# Side-chain changes at the interface of a nanobody and a DUF2442 protein

The surface that this nanobody (VHH) covers on its target, a bacterial DUF2442 domain-containing protein, is made of short strands, a loop bearing a phenylalanine, and neighbouring helices. Acidic side chains lie among its hydrophobic ones. All structures and effects on binding described here come from computation, not experiment.

Target sequence: MEKVIKVVPKEDFRLLITFNTGETKLFDARSYLEKGVFTKLKQPELFRQAYVAFDTVCWPGELDIAPETLYDASVPLSVCEDPPEYKSG

Starting nanobody sequence: QLQLQESGPGLVKPSETLSLTCTVSGGSVSSSNDSWGWIRQPPGKGLEWIGHIRSSGTASYNPSLENRVTISVDTSKNQFSLKLSSVTAADTAVYYCARRHYQRENLGHRFVRGQGTLVTVSS

Modelled complex:
């Protein structure tokens, strides 16, 4: 099944995600920021700490989104612009 | 409720093997749709995935560590373990065991982490 192998946090609460399929897709997390435990991610400092674990995207605070959800809700990078990363500091 | 507790030596000498055990209570290491894993945080750095083993028996390791890491399960003791060989000072970190439970009906999955144990690699 789909596995996340790399994640890069992008501006406006988006993630650039590389899957084991070789695909790179852009996931828009903004609709998730109003849902329960994910409201913590409205803090950009926490959102930027996205990392790969358990073949998916995780954040500090024991937050994760299923890899199938990330895959199905993301759009291929080929059909969207690659947004800039967060500035350092 | 499911609880995870790390145990093992807090000090390991360079070139030796770091060995940690995670004891699971309030659940079973054999439970379906569960993955059992290890994560670490070196001082002043972000969290780094080490690896996990699925209840199906499939293990997956961080490629940067895979030559030195083994994760195993002991169902009779309801535990899983980490062995990281040939350690150096760069392996000093807080080590966490963790469980991720998959359910298709939830966007947020049941991710449980232990409290962590500091392991220092020093002469």
């Amino acid at each position: 099944m789909e596995k996340v192998i790399k994640v890069v946090p992008k501006e406006d609460f988006r993630l650039l995600i590389t899957f084991n399929t070789g695909e790179t897709k852009l996931f828009d997390a903004r609709s998730y920021l109003e849902k329960g435990v994910f409201t913590k991610l409205k803090q950009p400092e926490l959102f930027r700490q996205a990392y790969v674990a358990f073949d998916t995207v995780c954040w500090p605070g024991e937050l994760d989104i299923a890899p199938e959800t990330l895959y199905d809700a993301s759009v291929p990078l080929s059909v969207c612009e690659d947004p800039p990363e967060y500035k350092s500091g | 409720q499911l609880q995870l507790q790390e145990s093992g030596p807090g000090l390991v000498k360079p070139s030796e093997t770091l060995s940690l055990t995670c004891t699971v209570s309030g659940g079973s290491v054999s439970s379906s749709n569960d993955s059992w894993g290890w994560i670490r945080q070196p001082p002043g750095k972000g969290l780094e995935w080490i690896g996990h083993i699925r209840s199906s028996g499939t293990a997956s390791y961080n490629p940067s560590l895979e030559n030195r890491v083994t994760i195993s399960v002991d169902t009779s003791k309801n535990q899983f373990s980490l062995k990281l060989s040939s350690v150096t000072a760069a392996d000093t970190a807080v080590y966490y065991c963790a469980r991720r439970h998959y359910q298709r009906e939830n966007l947020g999955h049941r991710f449980v982490r232990g409290q962590g144990t500091l392991v220092t690699v020093s002469s």

Numbering is sequential along each chain and follows no antibody scheme. At the start, all three of the binder's CDR loops gather around target Phe54, and binder Arg54, Arg100 and Arg113 form salt bridges with target Asp55, Asp64 and Glu62, respectively.

## The pocket around target Phe54

In round 1, the G37Y variant is set against the starting design, and its predicted binding is far inferior. Binder Gly37, in CDR1, only grazes target Phe54, and the variant has no reliable pose. There may be no room here for a ring.

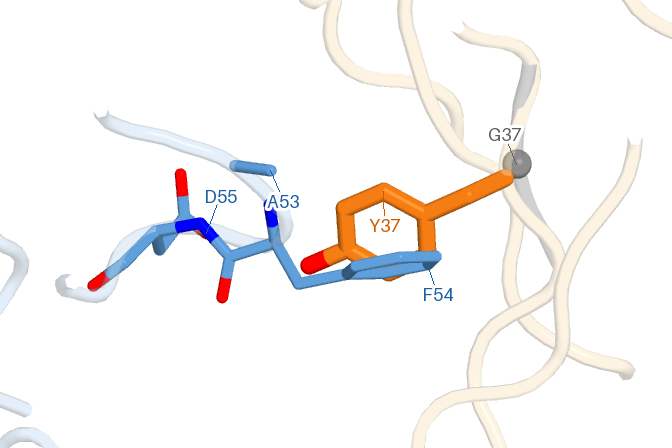
G37Y laid onto the earlier design's pose, with the old side chain gray, the new one orange and target Ala53, Phe54 and Asp55 blue. The close-ups each come from a single predicted structure, whose polar contacts are dashed; the text follows the consensus of the predictions, so the two can differ.

Round 2 modifies the binder through F111R, and its predicted affinity falls. Binder Phe111, in CDR3, rests against target Phe54, Cys58 and Glu62. The variant's placement is uncertain, but a flexible, charged chain probably suits this partly hydrophobic site less well.

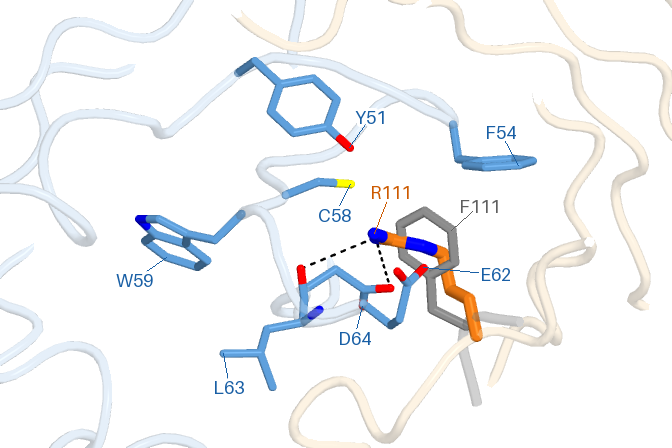
F111R beside target Phe54, Cys58 and Glu62.

Modelled binding after R54Y and R100T, in round 3, is weaker. The changes remove the binder's CDR2 and CDR3 arginines that pair with target Asp55 and Asp64. Lost charge pairing is a plausible cause, though no dependable pose emerges and neither change is isolated.

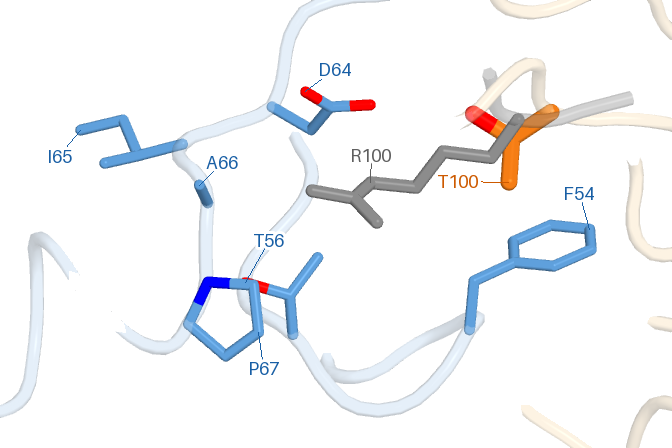
R100T beside target Phe54, Thr56 and Asp64.

If we introduce F111Y, in round 4, we see much looser predicted binding. The change adds only a hydroxyl to the ring that meets target Phe54, Cys58 and Glu62. Burying that polar group may be costly, although the variant's geometry is unresolved.

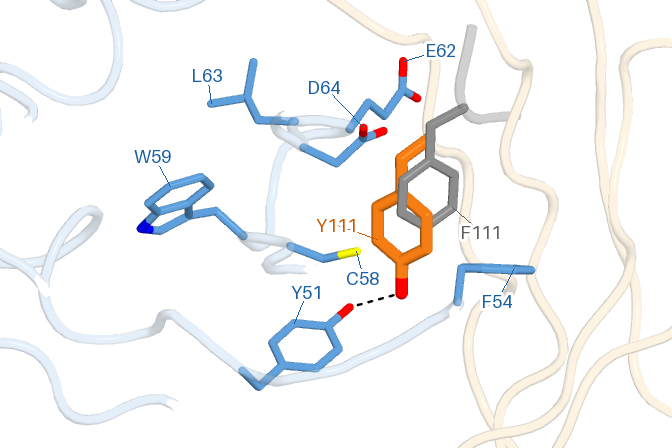
F111Y near target Tyr51, Cys58 and Trp59.

In round 5, the S35Y variant is compared with the starting design, and its computed binding is superior. Binder Ser35, in CDR1, touches only target Phe54, whereas Tyr35 also reaches target Asp55 and hydrogen-bonds to it. Binder Ile39 now contacts target Phe54, and binder Arg100 bonds to that residue's backbone. A ring tipped with a hydroxyl appears well matched to adjacent aromatic and acidic residues. S35Y is carried forward.

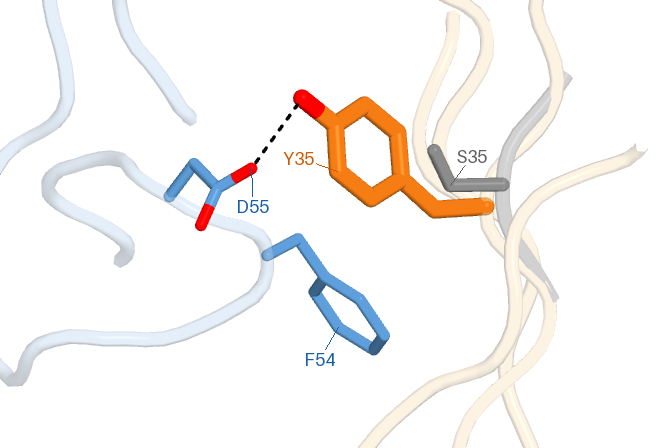
S35Y with target Phe54 and Asp55.

Round 6 applies F111R to this new design, and predicted affinity falls sharply. The ring that lies against target Phe54, Cys58 and Glu62 is lost, and as in round 2 no convincing complex is found.

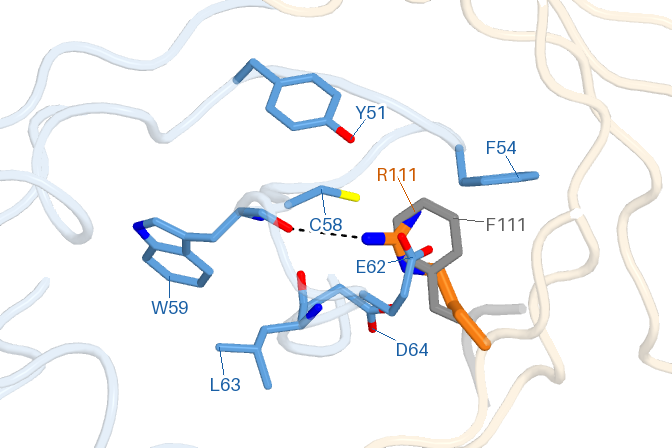
F111R among target Tyr51, Phe54, Cys58 and Glu62.

Binding after H52Y, N106F and F111W, in round 7, is predicted to be far weaker. In binder CDR2, Tyr52 keeps the histidine's contact with target Phe54 and, along with binder Ser60, bonds to target Asp55. Binder Tyr35 loses that aspartate, and binder Ile39 leaves target Phe54. In CDR3, Phe106 forfeits the asparagine's hydrogen bond to target Asp64, which the larger Trp111 now touches. Crowding could explain why the new contacts do not compensate.

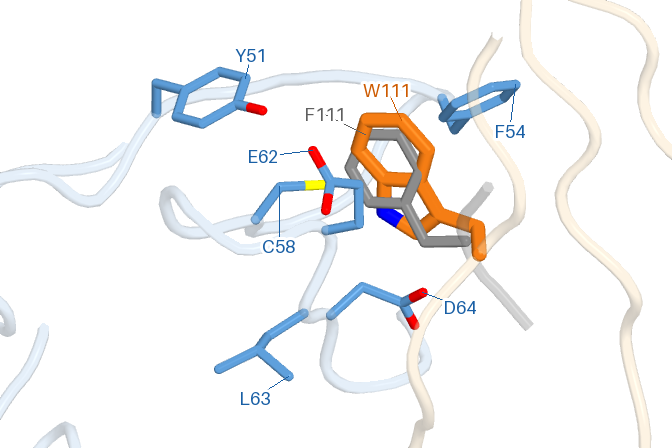
F111W beside target Phe54, Cys58, Glu62 and Asp64.

If we introduce A98F, in round 8, modelled binding becomes much looser. Binder Ala98, at the base of CDR3, already reaches target Phe54 with its methyl group. The variant cannot be placed with confidence, perhaps because its ring takes the space that the target's ring needs.

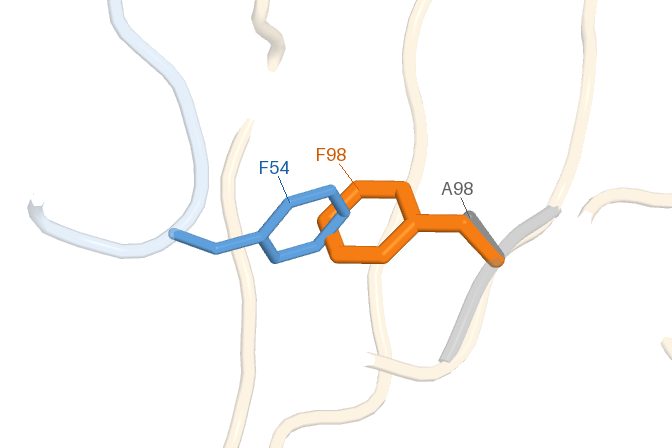
A98F laid onto the earlier design's pose, next to target Phe54.

## CDR3 along the acidic strand and the helices

In round 9, the variant with R100G and V112E is set against the best design so far, and its predicted binding is far inferior. Glycine removes the binder's salt bridge to target Asp64 and its contacts with target Phe54 and Thr56. Glutamate puts a negative charge where binder Val112 brushes target Glu62. Either could hurt, and there is no trustworthy pose to consult.

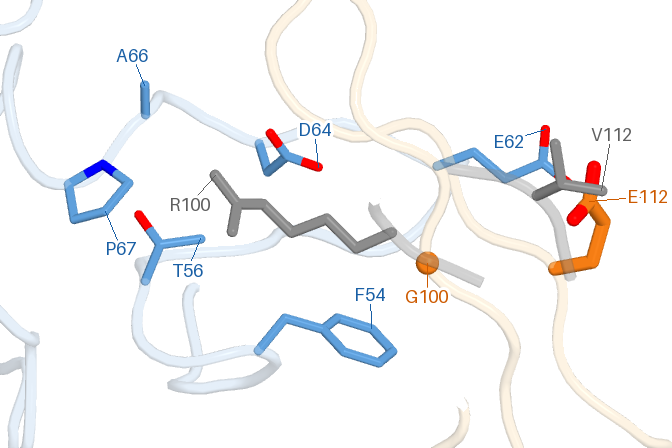
R100G and V112E near target Phe54, Glu62 and Asp64.

Round 10 alters the binder through R100Y and F111R, and its computed affinity falls. Binder Tyr100 replaces the salt bridge to target Asp64 with a hydrogen bond, binder Arg111 lacks the ring's contact with target Cys58, and binder Tyr102 gains target Met1. The loss is milder than for F111R alone in round 6, so the tyrosine may partly compensate.

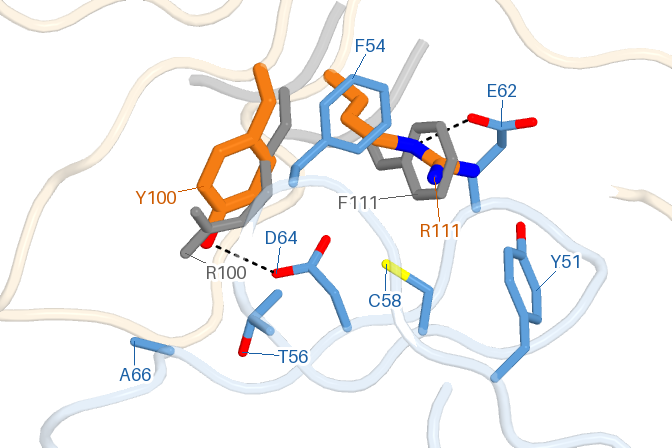
F111R and R100Y with target Phe54, Cys58, Glu62 and Asp64.

Predicted binding after Y35S, R100Q and H109P, in round 11, is much weaker. The binder gives up the side chains that bond to target Asp55 and Asp64. Proline may also constrain CDR3 where binder His109 skims target Val37. The resulting arrangement is uncertain, and the effects cannot be separated.

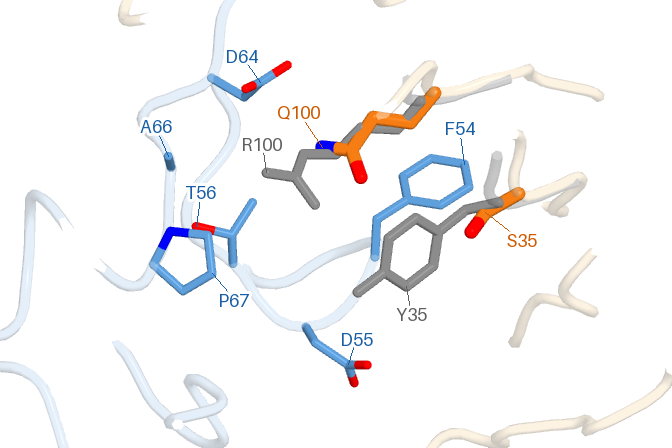
R100Q and Y35S near target Phe54, Asp55 and Asp64.

If we introduce E105H, G108L and H109S, in round 12, we see tighter predicted binding. Where binder Gly108 hardly meets the target, Leu108 nestles among target Tyr32, Lys35, Phe38 and Ile65. Binder Ser109 trades the histidine's marginal contact for two kinds of hydrogen bond to target Asp64, one of them between backbones. Position 105 makes no lasting contact before or after.

The backbones of binder Leu107 and Phe111 also bond to those of target Ala66 and Glu62, and binder Arg110 meets target Leu63. CDR3 thus seems to pair with the target strand as in a β-sheet, with leucine as a hydrophobic anchor. No single change can be credited, and all three are carried forward.

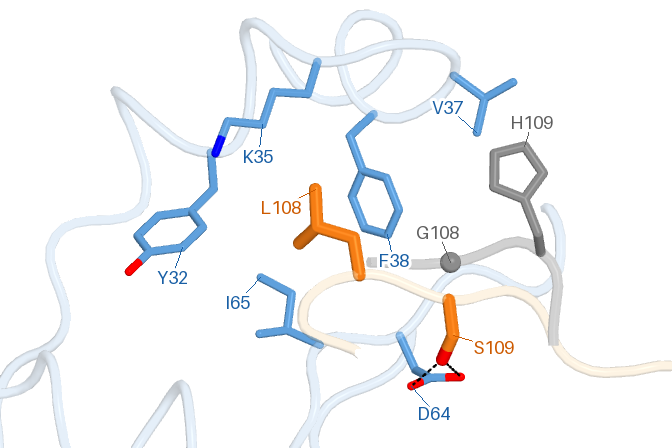
G108L and H109S with target Tyr32, Phe38, Asp64 and Ile65.

In round 13, the variant with R100E, N106Y and L108F is compared with the best design so far, and its modelled binding is far inferior. Binder Glu100 brings a like charge close to target Asp64, and binder Phe108 loses the leucine's contacts. Hydrogen bonds from binder Tyr35 and Leu107 also disappear. Binder Tyr106 gains target Asp64, Ile65 and Ala66, binder Arg104 and His105 reach target Glu68, and Arg104 pairs with target Glu2. Repulsion and the lost anchor probably outweigh these gains.

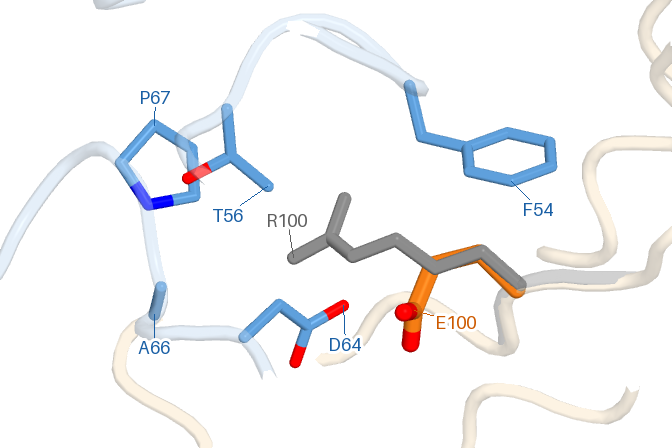
R100E beside target Phe54, Thr56 and Asp64.

## Aromatic contacts at target Cys58 and Asp55

Round 14 modifies the binder through F111Y, and its predicted affinity falls steeply. Binder Tyr111 hydrogen-bonds to target Tyr51 and the backbone of target Trp59 but no longer touches target Phe54. Those bonds may not repay the cost of taking a hydroxyl out of water and fitting it here.

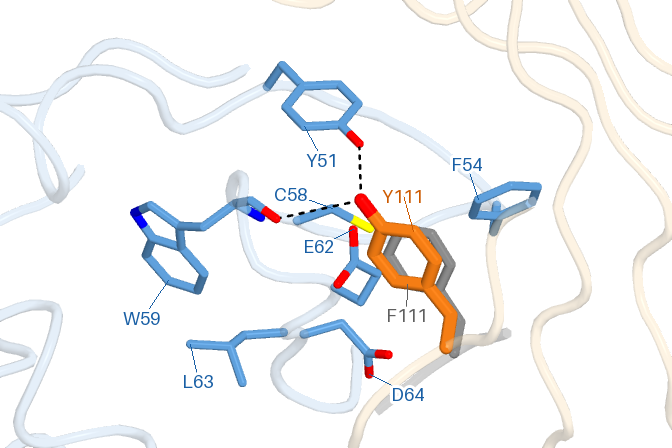
F111Y with target Tyr51, Phe54, Cys58 and Trp59.

Computed binding after Y35N and F111T, in round 15, is far weaker. Two binder rings that flank target Phe54 become short polar side chains. No credible pose remains, which is consistent with a loss of hydrophobic enclosure.

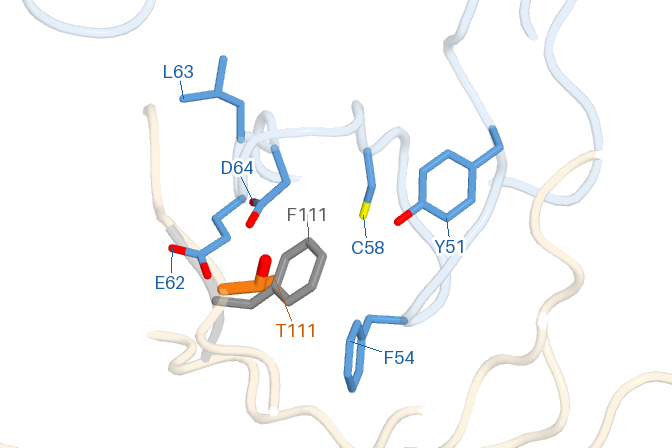
F111T near target Phe54, Cys58 and Glu62.

If we introduce Y35M, in round 16, we see looser predicted binding. Binder Met35 still meets target Phe54 but loses the contact and hydrogen bond with target Asp55. Binder Arg100 also loses its bond to the target backbone. Hydrophobic contact alone seems to do only part of the tyrosine's work.

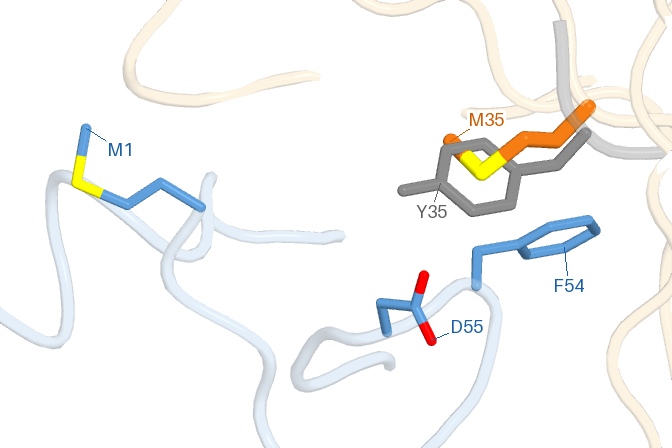
Y35M with target Met1, Phe54 and Asp55.

In round 17, the variant with Y35F and F111Y is set against the best design so far, and its expected binding is far inferior. Binder Phe35 shows the same losses as methionine, while binder Tyr111 again bonds to target Tyr51, this time keeping target Phe54. Because F111Y alone is so damaging, the share due to Y35F is unclear.

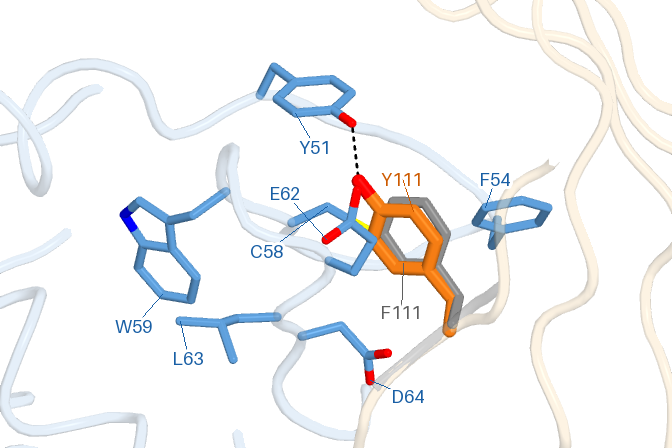
F111Y among target Tyr51, Phe54, Glu62 and Leu63.

## CDR3 at target Asp64, Thr69 and Tyr32

Round 18 alters the binder through R100K and L107T, and its predicted affinity rises. Binder Lys100 keeps the salt bridge to target Asp64 and contact with target Phe54, but not the arginine's backbone bond or contact with target Thr56. Binder Thr107 retains the backbone bond to target Ala66, adds contact with target Tyr32 and hydrogen-bonds to target Thr69. A small hydroxyl-bearing residue may suit this edge, though neither change is tested alone. Both are carried forward.

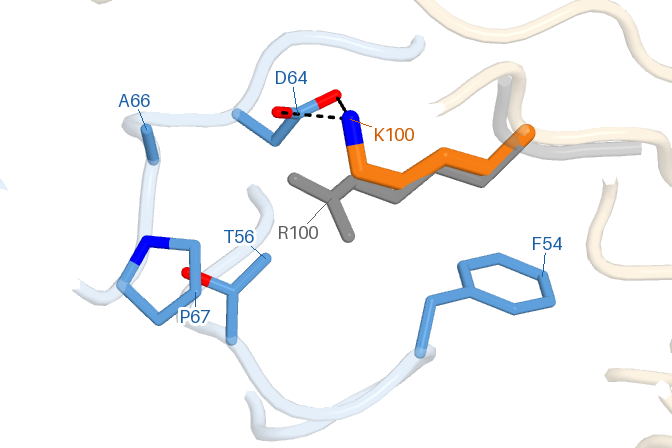
R100K beside target Phe54, Thr56 and Asp64.

Modelled binding after R104F and L108I, in round 19, is weaker. Binder position 104 only skirts target Glu68 with either side chain. Binder Ile108 keeps target Lys35 and Phe38 but loses Tyr32 and Ile65. Binder Thr107 loses its bond to target Thr69, while binder Arg110 gains target Val37. Isoleucine branches closer to the backbone than leucine and may fill the hollow less well.

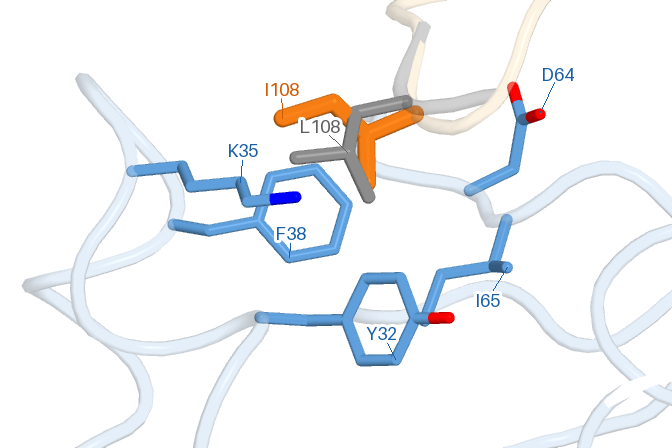
L108I among target Tyr32, Lys35, Phe38 and Ile65.

## The interface as a whole

The best design overall is that of round 18, which carries S35Y, R100K, E105H, L107T, G108L and H109S. It is predicted to bind far better than the start, and its interface is modelled with confidence.

Final nanobody sequence: QLQLQESGPGLVKPSETLSLTCTVSGGSVSSSNDYWGWIRQPPGKGLEWIGHIRSSGTASYNPSLENRVTISVDTSKNQFSLKLSSVTAADTAVYYCARKHYQRHNTLSRFVRGQGTLVTVSS

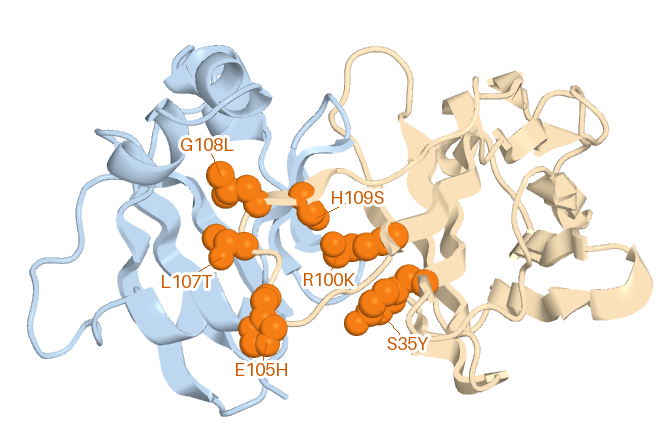
The final complex, with the target pale blue, the binder pale orange and side chains that differ from the start as orange spheres.

The predictions favor a close-fitting pocket around target Phe54. On the binder, this means phenylalanine at 111, small residues at 37 and 98, and a tyrosine at 35 that also bonds to target Asp55. They also favor a CDR3 whose backbone pairs with the target from Glu62 to Ala66, with leucine at 108 against the hydrophobic patch and small hydroxyl-bearing residues at 107 and 109. Positive charges at binder positions 100 and 113 complement target Asp64 and Glu62. The preferences at 100 and 107 to 109 rest on combined changes, and 113 is never varied.

The predictions disfavor rings at binder positions 37 and 98, tyrosine or arginine at 111, and methionine at 35. Combined changes also argue against acidic residues facing the acidic strand and against phenylalanine or isoleucine at 108. Extra hydrogen bonds appear worthwhile only where the existing hydrophobic fit is preserved.